Substitutions in a minibinder against an archaeal THUMP domain-containing protein

The target is a THUMP domain-containing protein from Archaea, possibly a single domain of it: MDMSGLLITTARGEEFPGKFEAEEILASIGVEARVEETGIKGLLVVEIEKPIEAVRQVSQLVQEKPELFLHTKRYIPLERVVKTDIEDIKNAVEVLLPKIGEKETFRITVEKRHTTLHSRDVIESIAKIVDRKVDLKNPDWIVLIEIFGGRTGVSVIRPNEIVSAVKS

The starting minibinder is: QLTRAEKAELVYDDILLVAVNTQKQIDAGIPHREELVASYGANKALMRQLDHLLASPEAVRAEFEKVVADLDRLAQ

Modelled complex:
């Protein structure tokens, strides 16, 4: 695996202050990393080694100190970042598939930005290789596909492993 | 904010996932009748939602209908 990290969202136009906020949030949980703008509005990315652990710690921080989250909204774990290509995405899922127990359920979530790749092709490819029961409403696991231009993050996560510091 | 077309695409994805997954269970010889009937019912609700969103569902509908036909043969 070449890269793992987080995808971090902001409101449009808040990428610059969001970058520094995200770096401060990560520093407070002991992660020193440079958050980068992706060139996609409202979207930042950072390379880190343990994205799931980081998301759990950020989630706790949202609950304890929500006032720290002025610009950033979602912290999304990317367990593997690959080239935006069906075969590369499929292979990344195969590596992560053992996380899903034989009797556990899953769903697939594809979010795409700045790509001509059709989510249907991604869904079909992944569904063919995941021999687990689907539960759309209450899955044990989410196979998360986050496409951002020529890069795609692939994760297999619990439903509560995406941090949302949503302000209405 | 999702557009109507983006919402339809998400419903398409869910229908396709369920259809492909159900076909794999049938091919593997795992005939859990109650689960298959529930999956079929859930997919019919999703297909009605898709029609409302005005996506072009013909390819996904055809794939789903193939799965339903296979379920009927296995239920003998």
């Amino acid at each position: 695996m070449d890269m793992s990290g987080l995808l971090i969202t902001t409101a449009r136009g808040e990428e610059f202050p969001g970058k520094f906020e995200a770096e401060e949030i990560l520093a407070s949980i002991g992660v020193e990393a440079r958050v980068e703008e992706t060139g996609i509005k409202g979207l930042l990315v950072v390379e880190i080694e343990k994205p799931i652990e980081a998301v759990r710690q950020v989630s706790q921080l949202v609950q304890e100190k929500p006032e720290l989250f002025l610009h950033t909204k979602r912290y999304i774990p990317l367990e593997r970042v690959v080239k935006t290509d069906i075969e590369d995405i499929k292979n990344a899922v195969e590596v992560l598939l053992p996380k899903i127990g034989e009797k556990e359920t899953f769903r697939i979530t594809v979010e795409k930005r700045h790509t001509t790749l059709h989510s249907r092709d991604v869904i079909e490819s992944i569904a063919k290789i995941v021999d687990r029961k689907v539960d759309l409403k209450n899955p044990d696991w989410i196979v998360l596909i986050e496409i951002f231009g020529g890069r795609t993050g692939v994760s297999v996560i619990r439903p509560n492993e995406i941090v949302s510091a949503v302000k209405s | 904010q999702l557009t109507r077309a983006e919402k339809a695409e998400l419903v398409y994805d869910d229908i396709l996932l369920v259809a492909v997954n159900t076909q794999k269970q049938i091919d593997a010889g795992i005939p859990h009748r109650e689960e298959l009937v529930a999956s079929y019912g859930a997919n019919k609700a999703l297909m009605r939602q898709l029609d409302h969103l005005l996506a072009s569902p013909e390819a996904v509908r055809a794939e789903f209908e193939k799965v339903v036909a296979d379920l009927d043969r296995l239920a003998q």

All structures and binding effects described here come from computation, not from measurement.

1. Is Leu17Phe something I'd regret ordering, binding-wise? Probably; predicted binding gets worse. Leu17, in the binder's first helix, nestles against the target's strand residues Phe106, Arg107 and Ile108, along with Ala127 and Val134. With phenylalanine there, the binder cannot be placed reliably on the target. The ring is still hydrophobic, but it may be too bulky and rigid for a site that leucine fits.

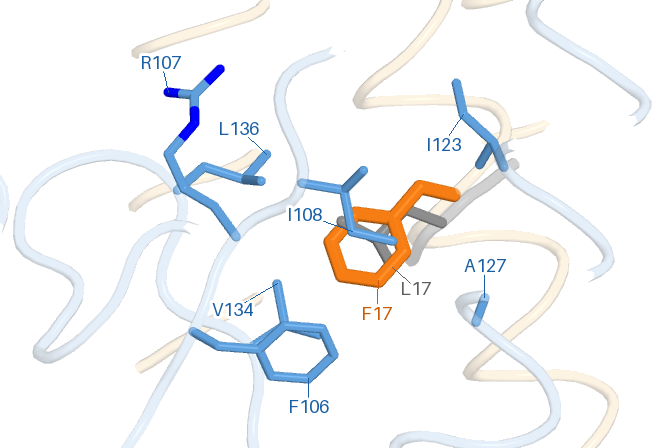
Leu17Phe, with the old side chain in gray, the new one in orange, and target residues including Phe106, Ile108, Ala127 and Val134 in blue. Dashes in these pictures mark polar contacts in a single prediction; a bond that most other predictions lack is treated as absent in the text.

2. What happens to affinity for the target when Glu35Asp is introduced into the binder? Predicted affinity holds about steady, and the substitution is not kept. Glu35, in the second helix, lies against the target's loop residue Lys133 and forms a salt bridge with it. The shorter aspartate keeps the charge but makes no lasting contact, which suggests that this bridge contributes little.

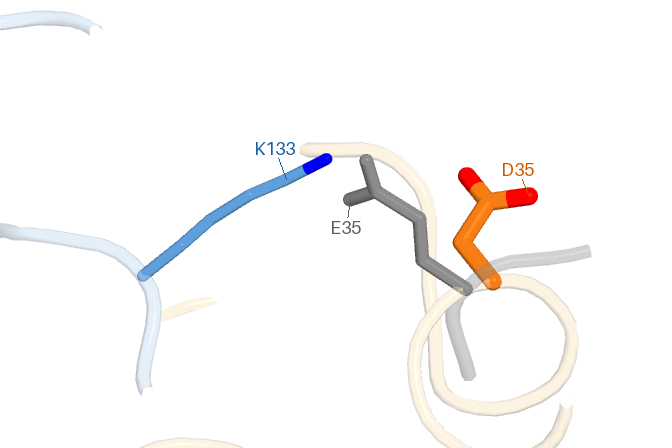
Glu35Asp, shown with target Lys133.

3. After Leu17Tyr, does the binder bind the target more or less avidly? Less avidly, the prediction suggests. Leucine's fit among target Phe106, Ile108 and Val134 gives way to an uncertain binding arrangement. Tyrosine probably shares phenylalanine's problem of bulk, and it also brings a polar hydroxyl to a largely hydrophobic patch.

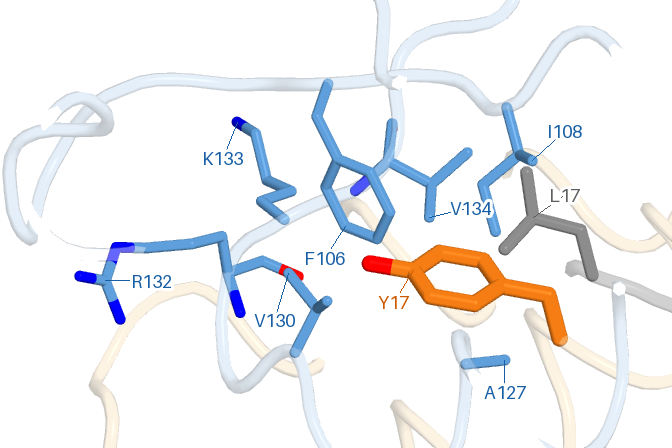
Leu17Tyr laid onto the earlier design's pose, with target residues including Phe106, Ile108, Val130 and Val134.

4. Does Asp13Val confer improved recognition of the target? No, modelled recognition worsens. Asp13, in the first helix, hydrogen-bonds to Ser119 and rests against Ile123 on a target helix. The mutant has no dependable docked position. Valine's side chain cannot accept a hydrogen bond, so losing the link to the serine is a plausible cause.

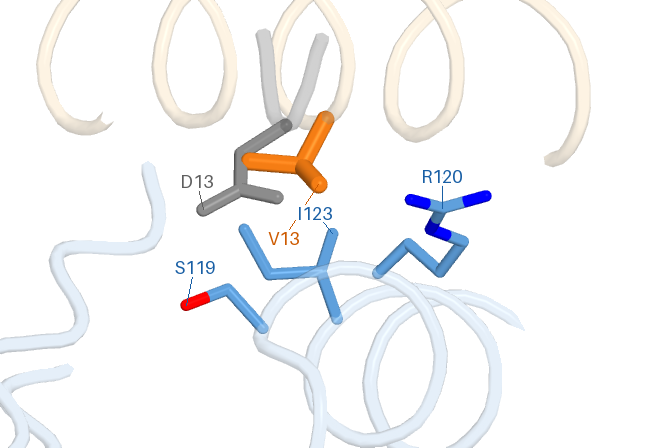
Asp13Val, shown with target Ser119, Arg120 and Ile123.

5. How does binding shift, if at all, with the Asp14Gly mutant? It is predicted to shift downward. Asp14, in the first helix, forms a salt bridge with target Arg107 and touches target Leu136. With glycine, no convincing complex emerges. Removing the side chain removes the arginine's charged partner, and glycine's flexibility may also weaken the helix.

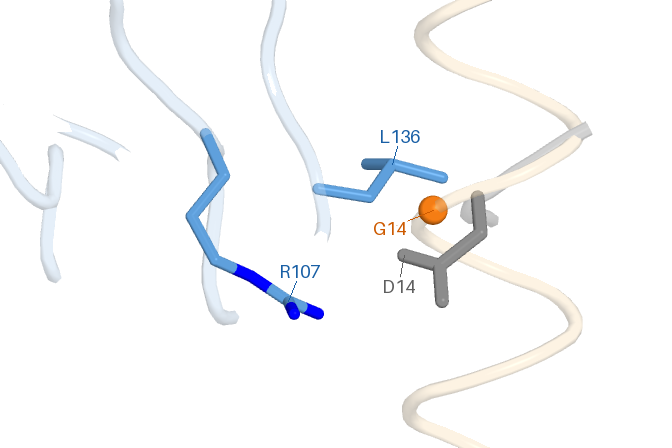
Asp14Gly, shown with target Arg107 and Leu136.

6. Would I regret ordering Glu35Ile? Probably; computed binding gets worse. Glutamate pairs with target Lys133, whereas this mutant's whole placement is uncertain. The missing bridge is an unlikely explanation by itself, since aspartate gives it up at no evident cost. A hydrophobic, beta-branched residue may suit this helical position poorly, but the contacts do not settle the matter.

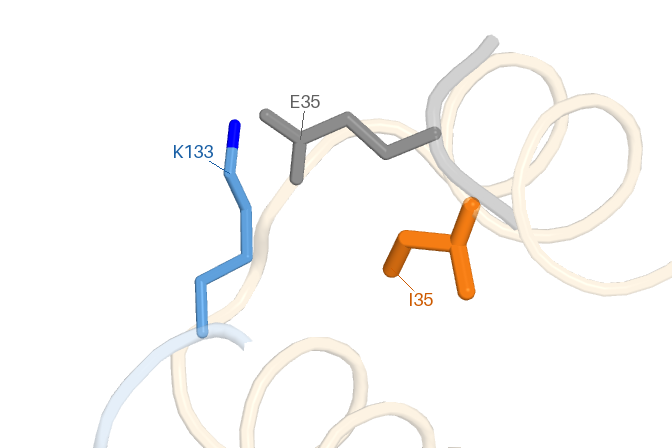
Glu35Ile laid onto the earlier design's pose, with target Lys133.

7. What happens to affinity when Asp14Ala is introduced? Predicted affinity falls. Alanine cannot replace aspartate's salt bridge to target Arg107, and the mutant finds no well-defined seat on the target. Because alanine favors helices, flexibility alone is unlikely to explain the losses at this position. The missing carboxylate fits both this result and glycine's.

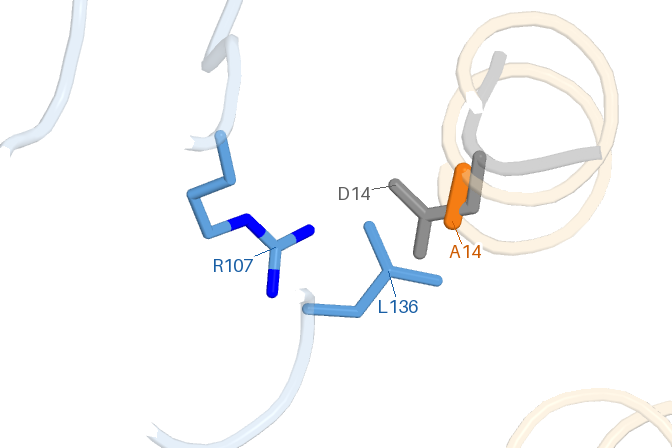
Asp14Ala, shown with target Arg107 and Leu136.

8. After Leu17Ala, does the binder hold the target more or less avidly? Less avidly, by prediction. Leucine reaches from the target's Phe106 and Ile108 across to Ala127 and Val134, while the alanine mutant cannot be positioned with confidence. A methyl group probably leaves the site underfilled. Taken with the aromatic mutants, this suggests that size and shape matter as well as hydrophobicity.

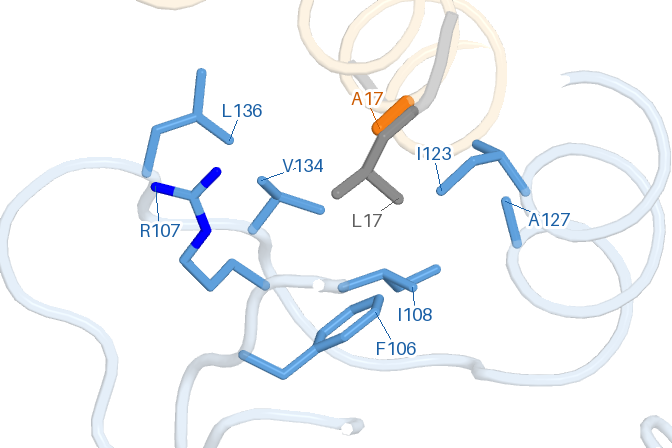
Leu17Ala laid onto the earlier design's pose, with target residues including Phe106, Ile108, Ala127 and Val134.

9. Does Asp14Tyr improve recognition of the target? No, predicted recognition worsens. Aspartate's contacts with target Arg107 and Leu136 again give way to an unresolved complex. An aromatic ring could in principle lie against either residue, but it apparently cannot stand in for the negative charge.

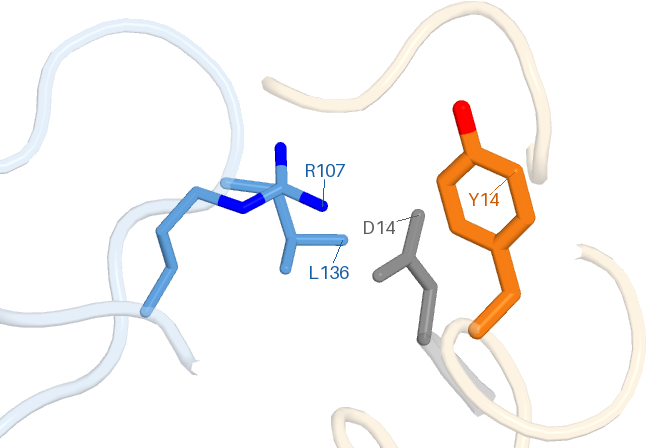
Asp14Tyr laid onto the earlier design's pose, with target Arg107 and Leu136.

10. Can you tell me how binding shifts, if at all, with Glu35His? Computed binding hardly shifts, so the starting design remains the running best. Histidine gives up the salt bridge to target Lys133 and finds no regular partner of its own. As with aspartate, the bridge looks dispensable.

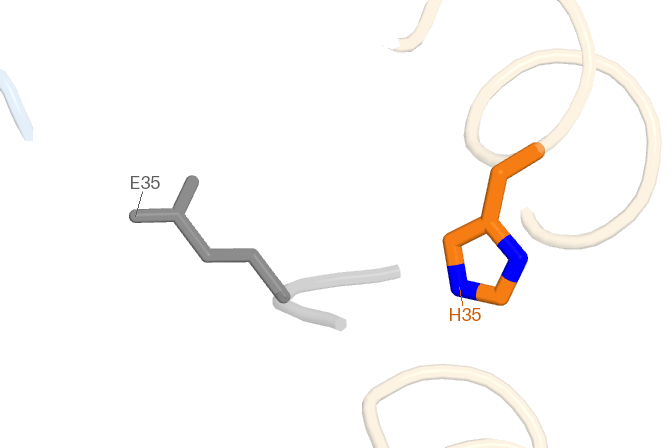
Glu35His, with the old binder laid onto the new pose and no target residue close enough to draw.

11. Is Leu10Lys something I'd regret ordering? No, it improves predicted binding, and this mutant becomes the running best. Leu10, in the first helix, only grazes target Val110. Lysine instead forms a salt bridge with the neighboring strand residue Glu111, so the gain probably comes from turning an underused position into a charge pair. Elsewhere, binder Lys24 gains a hydrogen bond to the backbone of target Ala127.

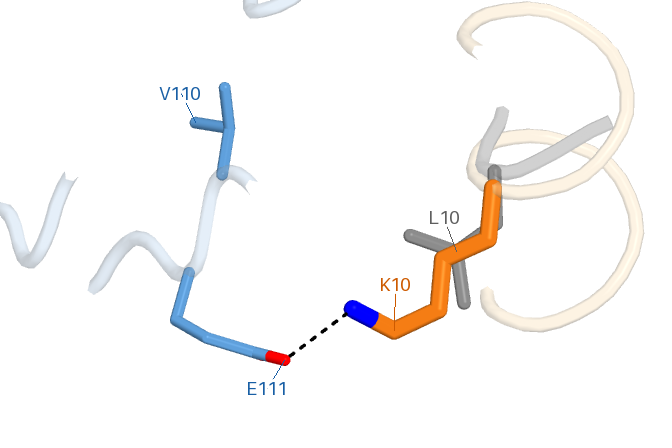
Leu10Lys, shown with target Val110 and Glu111.

12. What happens to affinity when Glu35Lys is introduced into the running best? Predicted affinity rises sharply, and the substitution is carried forward with Leu10Lys. The bridge to target Lys133 disappears, and Lys35 has no persistent contact with the target. The gains lie elsewhere: binder Tyr12 hydrogen-bonds to target Arg120, binder Asp51 forms a salt bridge with the same arginine, and binder Glu9 settles against target Ser119. Meanwhile, binder Asn21 loses its hydrogen bond to the backbone of target Arg132, and binder Lys24 stops leaning on target Lys128. Reversing the charge near Lys133 may nudge the binder toward Arg120, though the contacts at position 35 do not themselves explain the improvement.

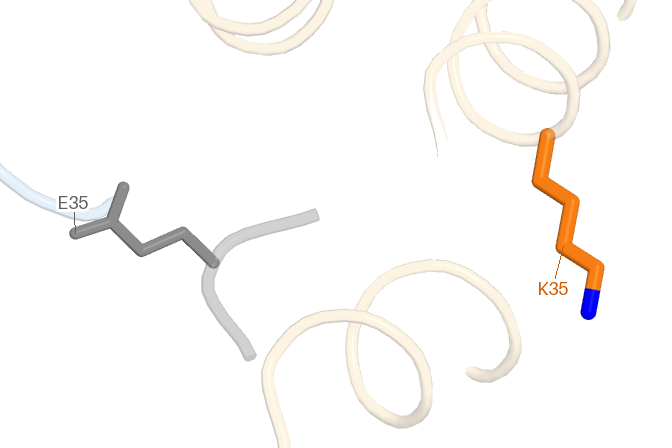
Glu35Lys, with the old binder laid onto the new pose and no target residue close enough to draw.

13. After Lys24Gln, does the binder bind more or less avidly? More avidly, the prediction suggests, and the substitution joins the running best. Lys24, in the first helix, hydrogen-bonds to the backbone of target Ala127 and Lys128 and forms a salt bridge with target Asp131. Glutamine keeps the backbone bonds without the bridge. Binder Asn21 now bonds to the backbone of target Arg132 and Val134, and binder Asp13 sits snugly against target Ser119. The shorter, neutral amide may let the helix seat more closely.

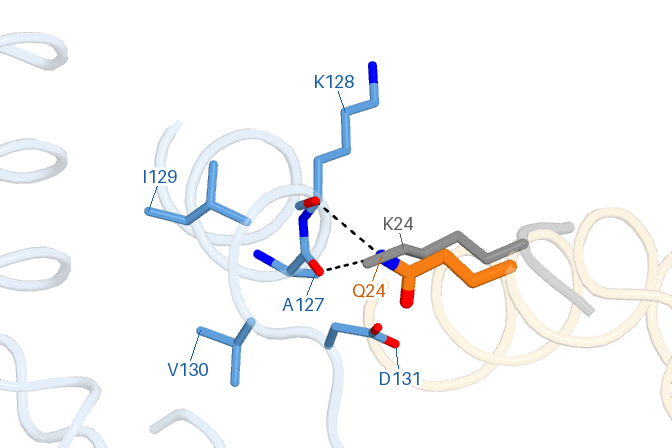
Lys24Gln, shown with target residues including Ala127, Lys128 and Asp131.

14. Does Glu9Thr confer improved recognition of the target? No, modelled recognition worsens relative to the running best. Glu9, in the first helix, forms a salt bridge with target Lys112 and a hydrogen bond with target Ser119. Threonine merely brushes the serine, and seems to lack both the reach and the charge for this site. Binder Asn21 also loses its bond to the backbone of target Val134.

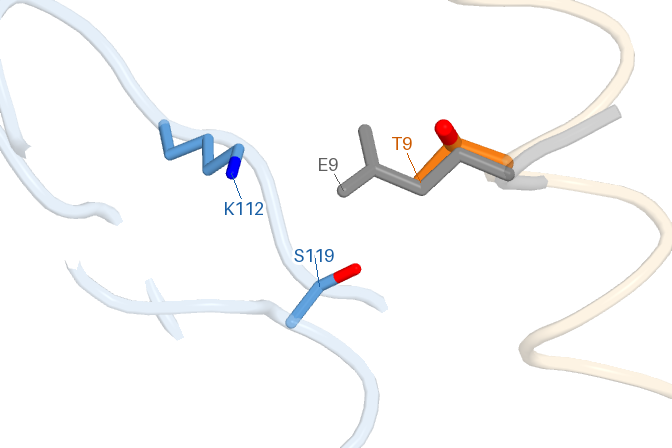
Glu9Thr, shown with target Lys112 and Ser119.

15. How does binding shift, if at all, with the Leu16Glu mutant? Predicted binding shifts downward. Leu16, in the first helix, lies against target Arg120 and Ile123. Glutamate retains the isoleucine contact but loses the arginine, and it brings a negative charge close to target Glu124. Repulsion and poorer packing are likely causes. Binder Val20 picks up a contact with that target glutamate, while Asn21 loses its backbone bond to target Val134.

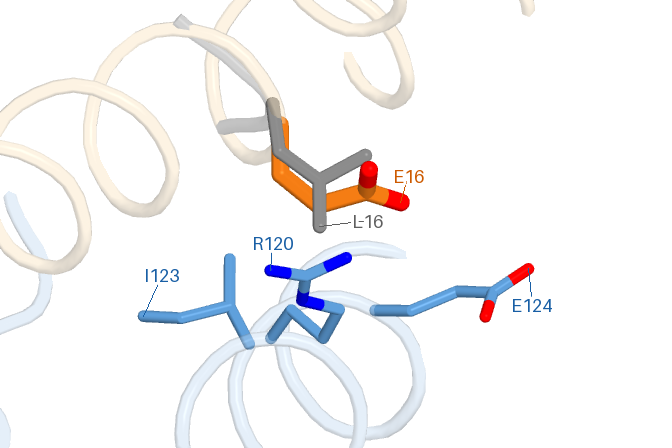
Leu16Glu, shown with target Arg120, Ile123 and Glu124.

16. Would I regret ordering Asp13Leu, binding-wise? Very probably; computed binding gets far worse. Leucine rests against target Ser119, Arg120 and Ile123 but cannot make aspartate's hydrogen bond to the serine. Binder Glu9 also loses its links to target Lys112 and Ser119, and Asn21 its backbone bond to target Val134. Added packing, including binder Gln24 against target Lys128, does not compensate. As with valine, a hydrophobic side chain appears to disrupt a polar network.

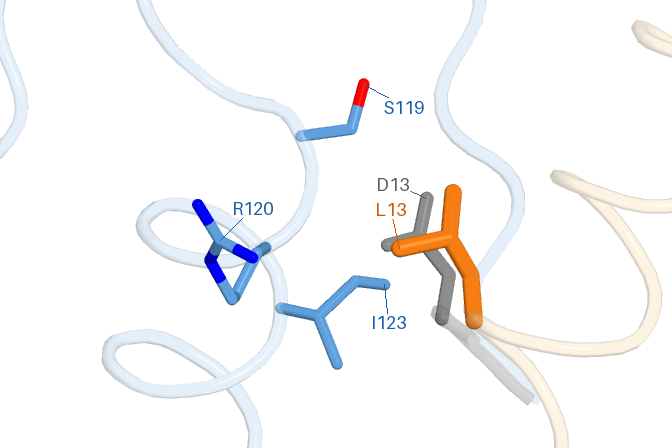
Asp13Leu, shown with target Ser119, Arg120 and Ile123.

17. What happens to affinity when Glu9Ser is introduced? Predicted affinity falls steeply. Serine keeps neither glutamate's bridge to target Lys112 nor its hydrogen bond to target Ser119. The losses spread to binder Asp13's packing against Ser119, Asn21's backbone bond to target Val134 and Asp51's bridge to target Arg120, although binder Val20 gains contact with target Glu124. Together with the threonine result, this suggests that Glu9 helps hold the wider interface in place.

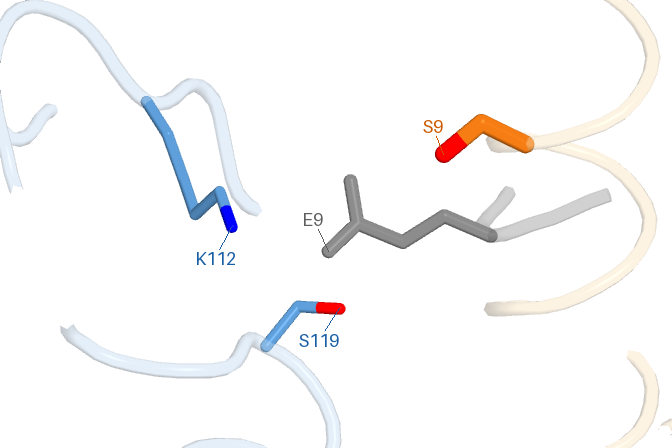
Glu9Ser, shown with target Lys112 and Ser119.

The best design overall carries Leu10Lys + Lys24Gln + Glu35Lys and is predicted to bind far better than the start, with a confidently modelled interface: QLTRAEKAEKVYDDILLVAVNTQQQIDAGIPHREKLVASYGANKALMRQLDHLLASPEAVRAEFEKVVADLDRLAQ

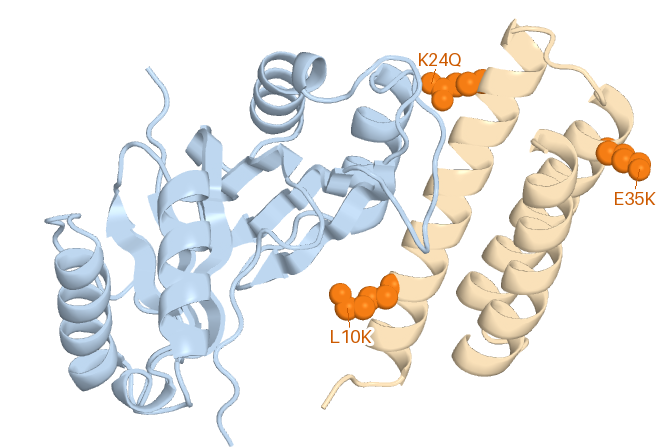
The whole final complex, with the target in pale blue, the binder in pale orange and the side chains of Leu10Lys + Lys24Gln + Glu35Lys as orange spheres.

The predictions favor a binder whose first helix offers a hydrophobic center flanked by well-matched polar groups. At the center, Leu17 suits the patch around target Phe106, Ile108 and Val134 better than alanine, phenylalanine or tyrosine does, and Leu16 covers target Arg120 and Ile123. Acidic side chains are favored at Glu9, facing target Lys112 and Ser119, at Asp13, also facing Ser119, and at Asp14, facing target Arg107. Position 10 benefits from a positive charge opposite target Glu111. Farther along, the binder's amides Asn21 and Gln24 hydrogen-bond to the target's backbone.

In the second helix, lysine is favored at position 35 despite having no steady contact, and Asp51 joins the first helix's Tyr12 in engaging target Arg120, although neither of those binder residues is tested by substitution. The predictions argue against short, neutral side chains at position 9, hydrophobic ones at 13, loss of the charge at 14, an acid at 16, a marked change of size at 17 and isoleucine at 35.